The target is a bacterial polymerase nucleotidyl transferase domain-containing protein.

Target sequence: MVTVSDEILEKLKRFLGMVSASGLHVERAILFGSYAKGSGGTWSDIDIALVSKDFTGIGFYDRKRVNPFLIKVDSRIEPHPFRSEDFTEENPFVKEILKQGIEITRDI

Starting minibinder: DEREEEILLIRKLLREIKRNIRDLRFGDLSPEQRRDIIEYMRELASYIREFFRENPDLDVEEFKEMLRFLERWFRF

Structure prediction before any mutation:
Amino acid sequence: MVTVSDEILEKLKRFLGMVSASGLHVERAILFGSYAKGSGGTWSDIDIALVSKDFTGIGFYDRKRVNPFLIKVDSRIEPHPFRSEDFTEENPFVKEILKQGIEITRDI
Amino acid sequence: DEREEEILLIRKLLREIKRNIRDLRFGDLSPEQRRDIIEYMRELASYIREFFRENPDLDVEEFKEMLRFLERWFRF
């Protein structure tokens, strides 16, 4: 019944904790791709959408902002940053993420 | 498992270069932003090339295709 292993979830929460501690406010974090579908193997990328008002909207800079933390946790983590205003169903990629993705962001 | 971690890191750096090439070709970037991206990509490409020079037994087909993209930077 669980499509995502406890190990992967723990790694993502650790990654998000480091990102948050660095001062970047992540509004939503959504696991998608092979791990969200239950088809991920050991070497598959761990695709995670990160939504924040603190992102610039320029992929290069936004990825650089979070890449140092993923290396410390698991290099398979592939971040997909989105500004809050860009994370809408008008974008077909965002629509697919919302359809298949598993929300990791918690306000607990 | 240091070897597996290094391979995963290299694969991620190659994907980062590929994404940055896409940004340079299709992005709406200022001259300073283009310069930042190109300079960063040159550093990544140098690191990746040196890694494969030191590890020739890791010359797999997947990496060969990505290394062809890197050759364009060394023609300038």

All structures and changes in binding here are computed predictions, not measurements.

What does Leu8→Arg, in the binder's first helix, do? Predicted binding is essentially unchanged. Neither version settles into a reliable position on the target, so the starting design remains the reference, the best design so far.

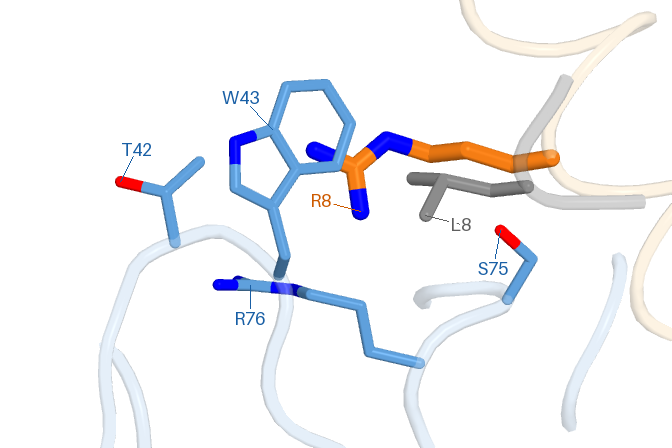
Leu8→Arg near target Trp43 and Arg76, with the old side chain gray, the new one orange and target residues blue. The close-ups each come from a single predicted structure, whose polar contacts are dashed; a bond that most other predictions lack is treated as absent in the text.

What about Leu8→Met together with its neighbor Leu9→Gln? Again the prediction hardly moves. There is still no dependable pose to interpret, and neither substitution is kept.

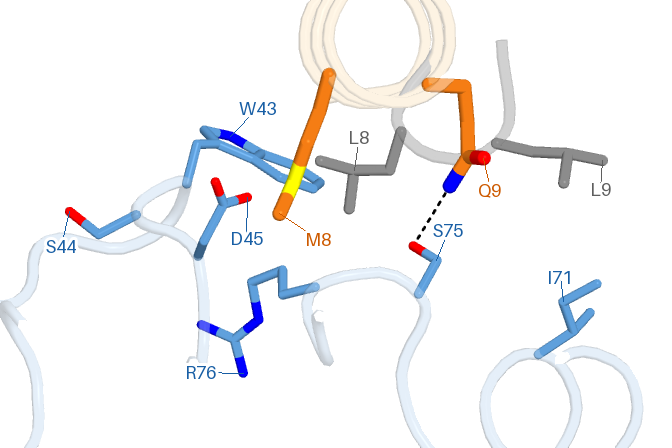
Leu8→Met and Leu9→Gln near target Trp43, Ile71 and Arg76.

How does Asp23→Glu, farther along that helix, fare? This candidate is predicted to bind more tightly and becomes the reference. A defined pose emerges, in which Glu23 packs against target Gly59 and Phe60, hydrogen-bonds to the Phe60 backbone and forms a salt bridge with Arg63. The extra methylene probably lets the same negative charge reach this target helix.

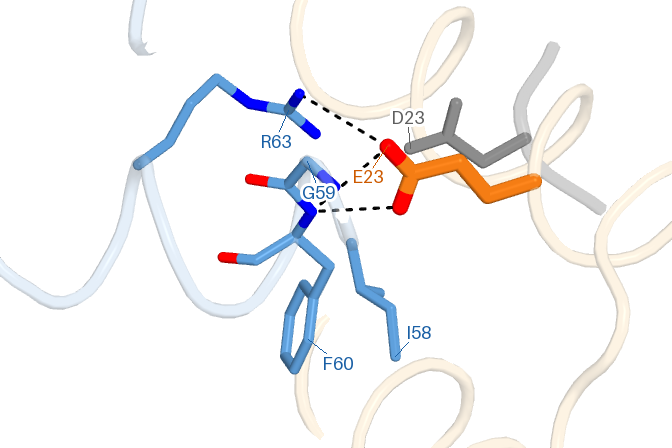
Asp23→Glu with target Gly59, Phe60 and Arg63.

What happens with Lys12→Phe in the first helix? Tighter binding is predicted, and Phe12 is carried forward. Lysine paired with target Glu78 and the Ile77 backbone, whereas the ring lies against target Asn67, Leu70 and Ile71, a largely greasy patch that plausibly suits it. Binder Arg15 now hydrogen-bonds to the backbone of target Ser75 and Ile77, and binder Glu16 to target Asn67, though some packing elsewhere is lost.

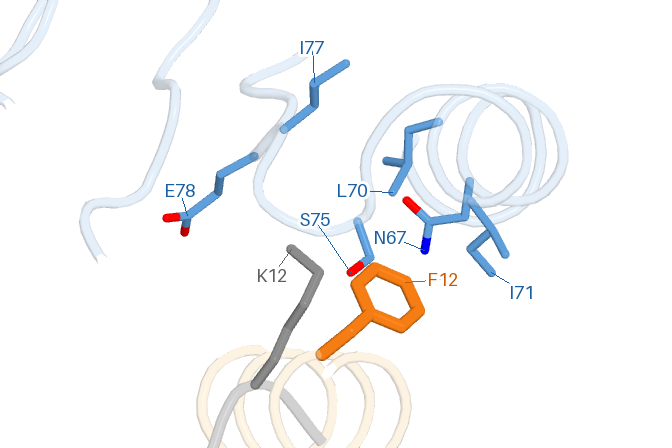
Lys12→Phe with target Asn67, Leu70, Ile71 and Glu78.

Does it matter if Ile17→Leu joins Gln33→Glu, in the second helix? Predicted binding stays about level, so the reference stands. Neither residue at 17 touches the target steadily. Glu33 keeps glutamine's packing against target Tyr61 and adds Ile58, while binder Asn20 leaves target Phe60.

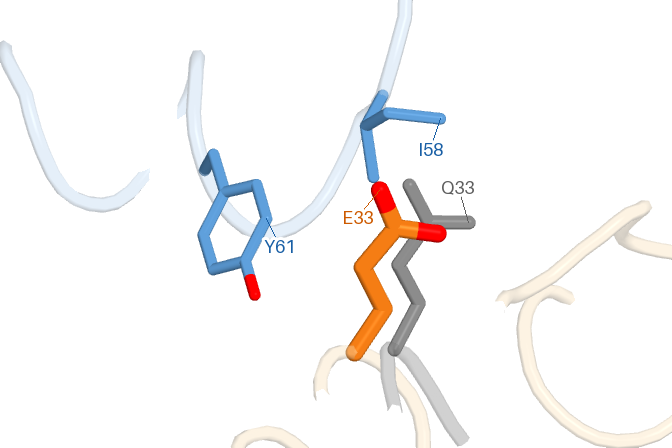
Gln33→Glu with target Ile58 and Tyr61.

What follows from Glu16→Arg in the first helix with Leu29→Ile in a loop? The candidate is predicted to bind much more weakly and is dropped. Glu16 had a salt bridge with target Arg63 and a hydrogen bond to Asn67. Arginine pairs with target Glu78 instead, but brings positive charge close to Arg63. Repulsion is a likely cause, although position 29 also loses a faint contact with target Ile58.

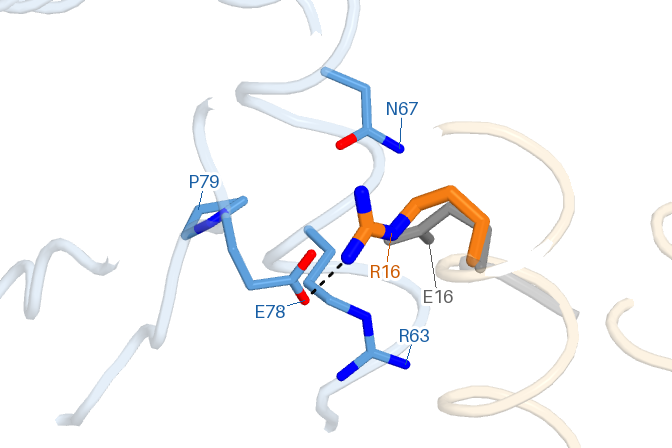
Glu16→Arg with target Arg63, Asn67 and Glu78.

How do Asp1→Met, Leu8→Arg, Arg19→Tyr and Tyr40→Thr do together? They are predicted to tighten binding, and all enter the reference. In the first helix, Arg19 paired with target Glu78 but sat near the like-charged Arg63. Tyrosine packs against both and hydrogen-bonds to Glu78, perhaps relieving repulsion. Thr40, in the second helix, still touches target Phe60, position 1 stays uninvolved, and position 8 trades packing on target Trp43 for a place beside the positive Arg76. No single substitution can take the credit.

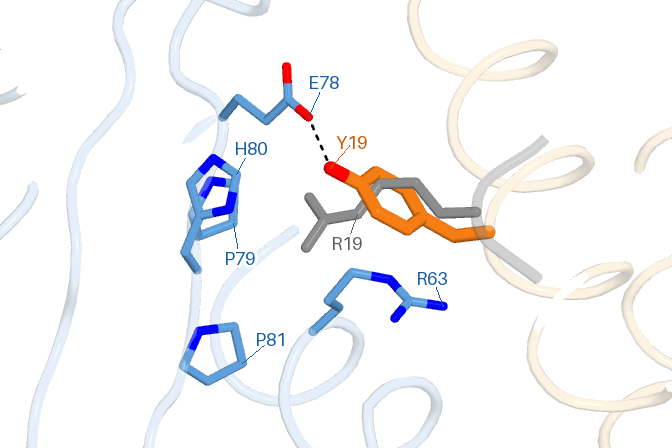
Arg19→Tyr with target Arg63, Glu78 and Pro79.

What comes of Asn20→Tyr, Glu23→Arg and Thr40→Met? Far weaker binding is predicted, and the candidate is discarded. It has no reliable pose. All three original residues touched target Phe60, and Asn20 and Glu23 also bonded to target Arg63. Reversing the charge at 23 is a natural suspect, but added bulk at 20 or 40 could contribute.

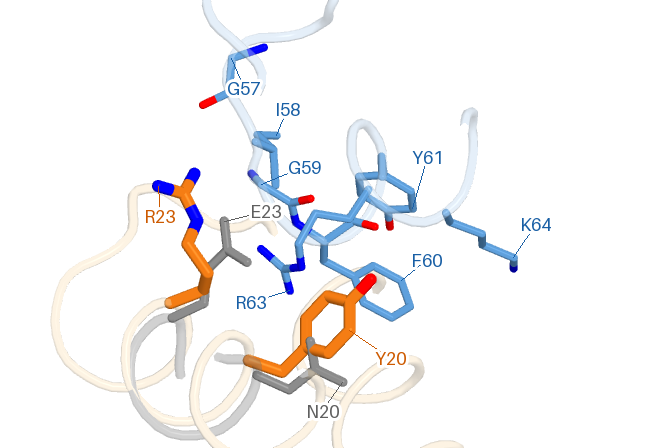
Glu23→Arg and Asn20→Tyr, laid onto the earlier design's pose, with target Gly59, Phe60 and Arg63.

And Leu9→Ala with Phe12→Tyr? This pair is predicted to bind more weakly and is set aside. Tyr12 retains phenylalanine's packing and adds a hydrogen bond to target Asn67, while Ala9 loses leucine's slight touch on target Ser75, and binder Glu23 leaves target Gly59. Burying a hydroxyl may be costly, or shrinking position 9 may be.

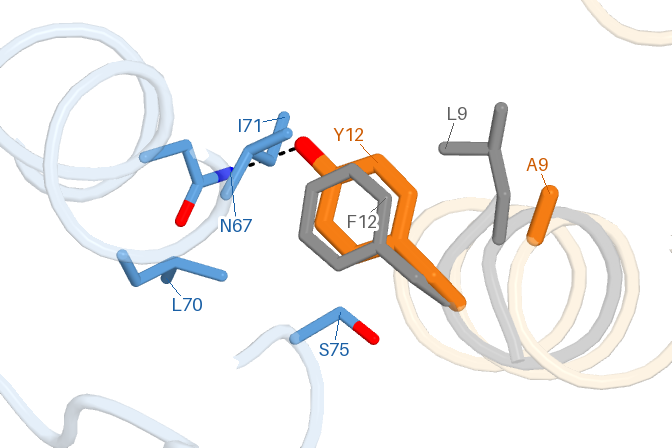
Phe12→Tyr and Leu9→Ala with target Asn67, Leu70, Ile71 and Ser75.

What is the effect of Lys18→Arg, Phe52→Leu and Arg75→His, in the first helix, second helix and a loop respectively? The prediction is for tighter binding, making this the reference. None of these positions steadily touches the target before or after, so contacts do not explain the gain.

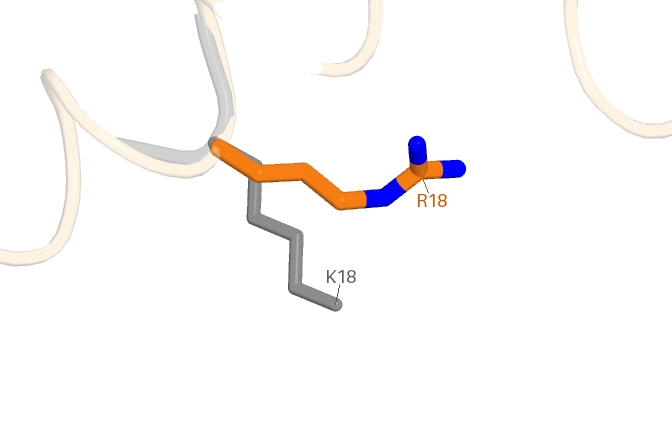
Lys18→Arg, with no target residue close enough to draw.

How about Arg8→Asn with Gln33→Phe? The candidate is expected to bind much more weakly and is not kept. Asn8 removes a positive charge near target Arg76 and forms a backbone hydrogen bond with Ser75, while Phe33 extends its packing from target Tyr61 to Ile58 and Phe60. However, binder Asn20 and Glu23 lose hydrogen bonds to target Arg63 and Gly59 respectively. The ring may crowd this end of the site, though neither substitution is isolated.

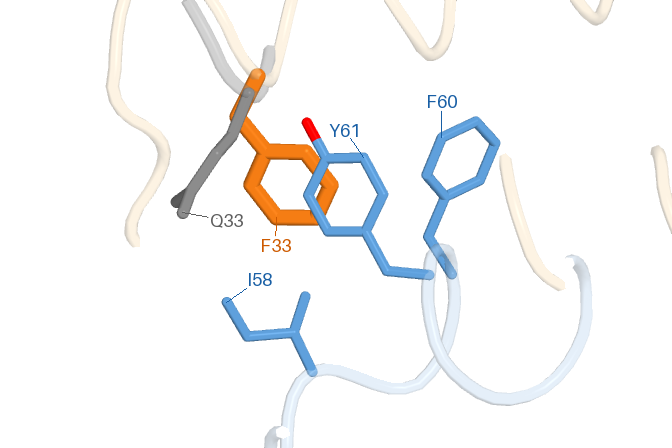
Gln33→Phe with target Ile58, Phe60 and Tyr61.

What does Arg8→Phe do alone? Predicted binding is much the same, and Arg8 stays. The ring replaces the like-charge encounter with packing against target Thr42, Trp43 and Arg76, and binder Glu4 and Ile7 also reach Trp43. These extra contacts appear to count for little.

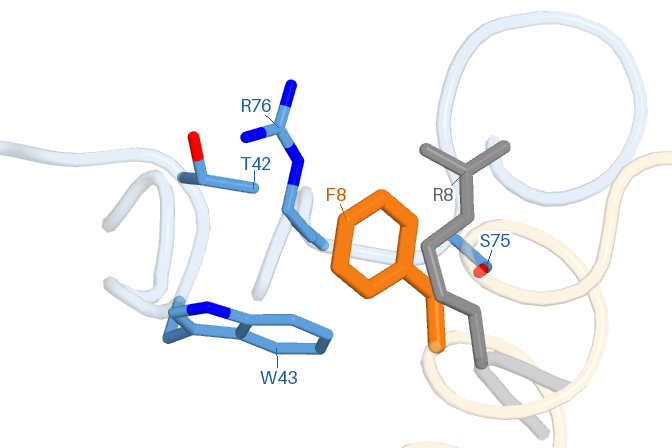
Arg8→Phe with target Thr42, Trp43 and Arg76.

Where do Phe12→Met, Tyr19→Asp and Thr40→Asp lead? Binding is predicted to weaken, so the reference holds. Met12 keeps target Leu70 and Ile71 but loses Asn67. Asp19 gains a salt bridge with target Arg63, yet faces the negative Glu78 that tyrosine hydrogen-bonded. Asp40 still touches target Phe60 and pairs with Lys64. The new salt bridges apparently fail to offset losing the rings.

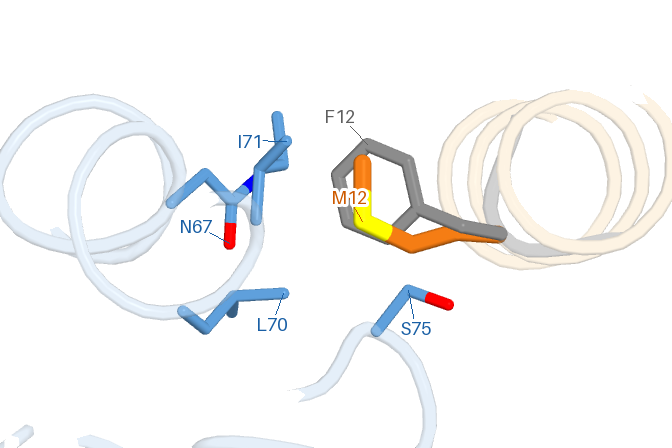
Phe12→Met with target Asn67, Leu70 and Ile71.

What happens when Glu2→Asn, in the opening loop, accompanies Leu9→Tyr? The candidate is predicted to bind more tightly, and both are retained. Leu9 had no steady contact, but tyrosine reaches target Ile71, plausibly extending the hydrophobic contact made by binder Phe12. Position 2 stays off the target, though an indirect contribution is possible.

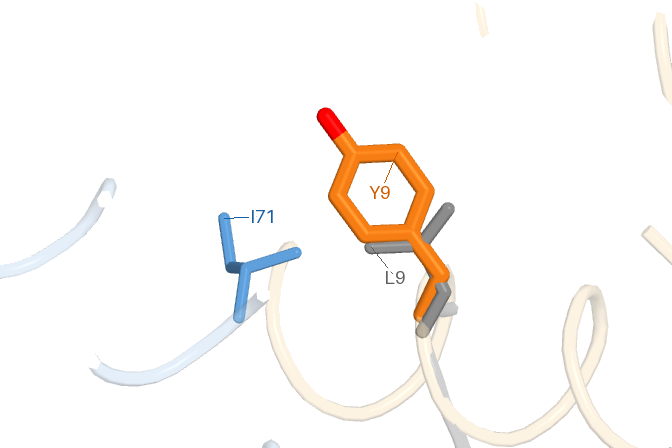
Leu9→Tyr with target Ile71.

What of Arg22→Phe in the first helix and Leu44→Tyr in the second? Tighter binding is predicted, and the reference takes both. Neither position has steady target contact in either form. Binder Asn20 even loses target Phe60 and Arg63, and binder Glu23 its hydrogen bond to target Gly59, so the contacts leave this gain unexplained.

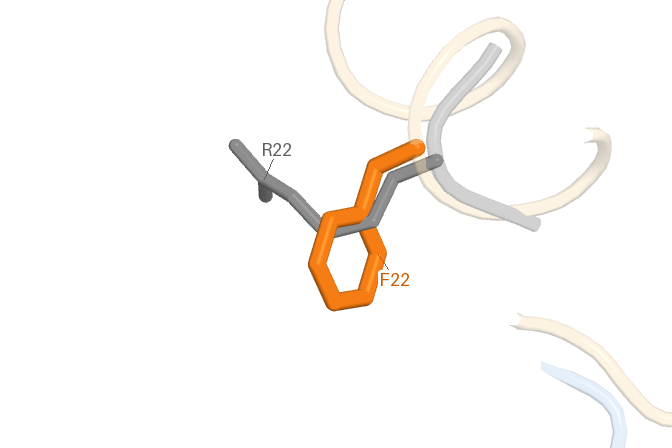
Arg22→Phe, with no target residue near enough to be shown.

How does Arg15→Asn, in the first helix, turn out? It is predicted to bind more weakly, so Arg15 remains. Arginine formed salt bridges with target Asp45 and Glu78 and hydrogen bonds to the backbone of Ser75 and Ile77. Asparagine manages only a hydrogen bond to Glu78. This acidic spot, where target loops meet a strand, seems to need length and positive charge.

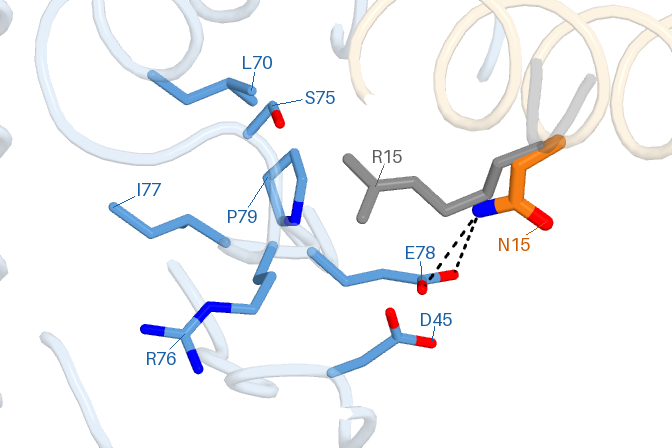
Arg15→Asn with target Asp45, Ser75, Ile77 and Glu78.

What about Asp36→Tyr in the second helix? Weaker binding is predicted, and Asp36 is kept. Both side chains pack against target Phe60 and Tyr61, but tyrosine gives up the hydrogen bond to Tyr61 while adding contact with Lys64. That bond, or aspartate's small size and charge, seems worth more than the added packing.

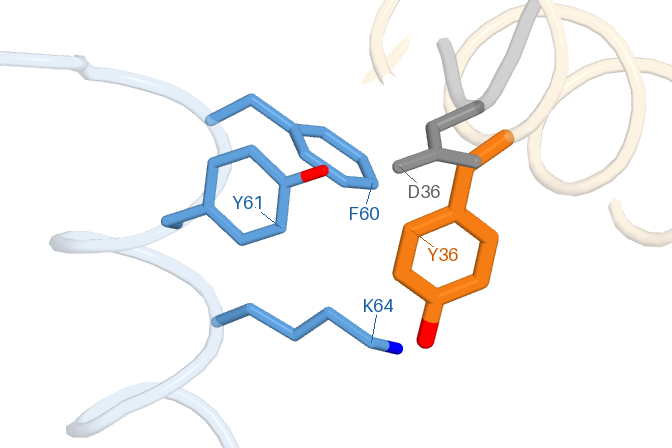
Asp36→Tyr with target Phe60, Tyr61 and Lys64.

What results from Glu16→Asp, Tyr19→Arg and Ile37→Ser? The candidate is predicted to bind far more weakly and is rejected. No dependable pose survives. Asp16 may be too short to reach target Arg63 and Asn67, and Ser37, in the second helix, offers target Phe60 less greasy surface than isoleucine did. Earlier designs held a pose with Arg19, so it is unlikely to be the sole cause.

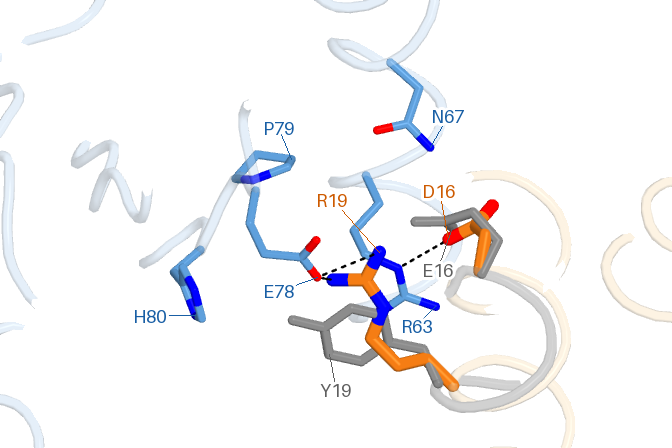
Tyr19→Arg and Glu16→Asp with target Arg63, Asn67 and Glu78.

The best design overall is the reference that gained Phe22 and Tyr44. It has a confidently modelled interface and is predicted to bind far more tightly than the start.

Final sequence: MNREEEIRYIRFLLREIRYNIFELRFGDLSPEQRRDIIETMREYASYIREFLRENPDLDVEEFKEMLRFLERWFHF

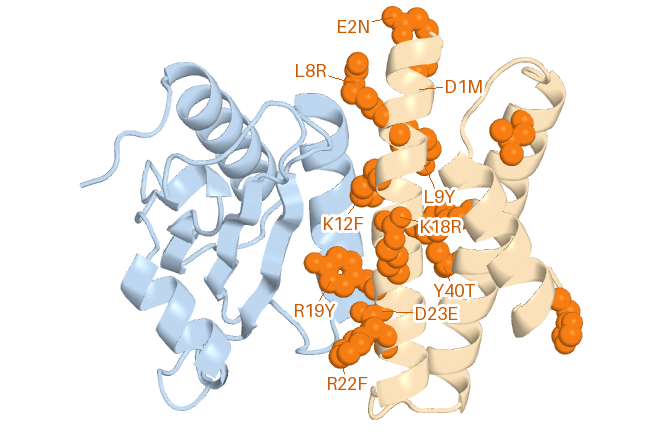
The final complex, with the target pale blue, the binder pale orange and side chains that differ from the start as orange spheres.

For this target, the predictions favor a first helix with glutamate at 23 and 16, both pairing with target Arg63, and arginine at 15 to span target Asp45, Glu78 and the nearby backbone. They favor phenylalanine at 12 against target Asn67, Leu70 and Ile71. Tyrosines at 9, on target Ile71, and at 19, between target Arg63 and Glu78, also appear suitable, though both arrived with other substitutions. The second helix covers target Phe60 and Tyr61 with side chains of modest size: Gln33, the hydrogen-bonding Asp36, the hydrophobic Ile37 and Thr40.

The predictions argue against shortening binder Arg15 or putting tyrosine at 36. Less certainly, since these came in combinations, they disfavor positive charge facing target Arg63, a shorter acid at 16 and a ring at 33. Extra packing around target Trp43 brings no predicted benefit.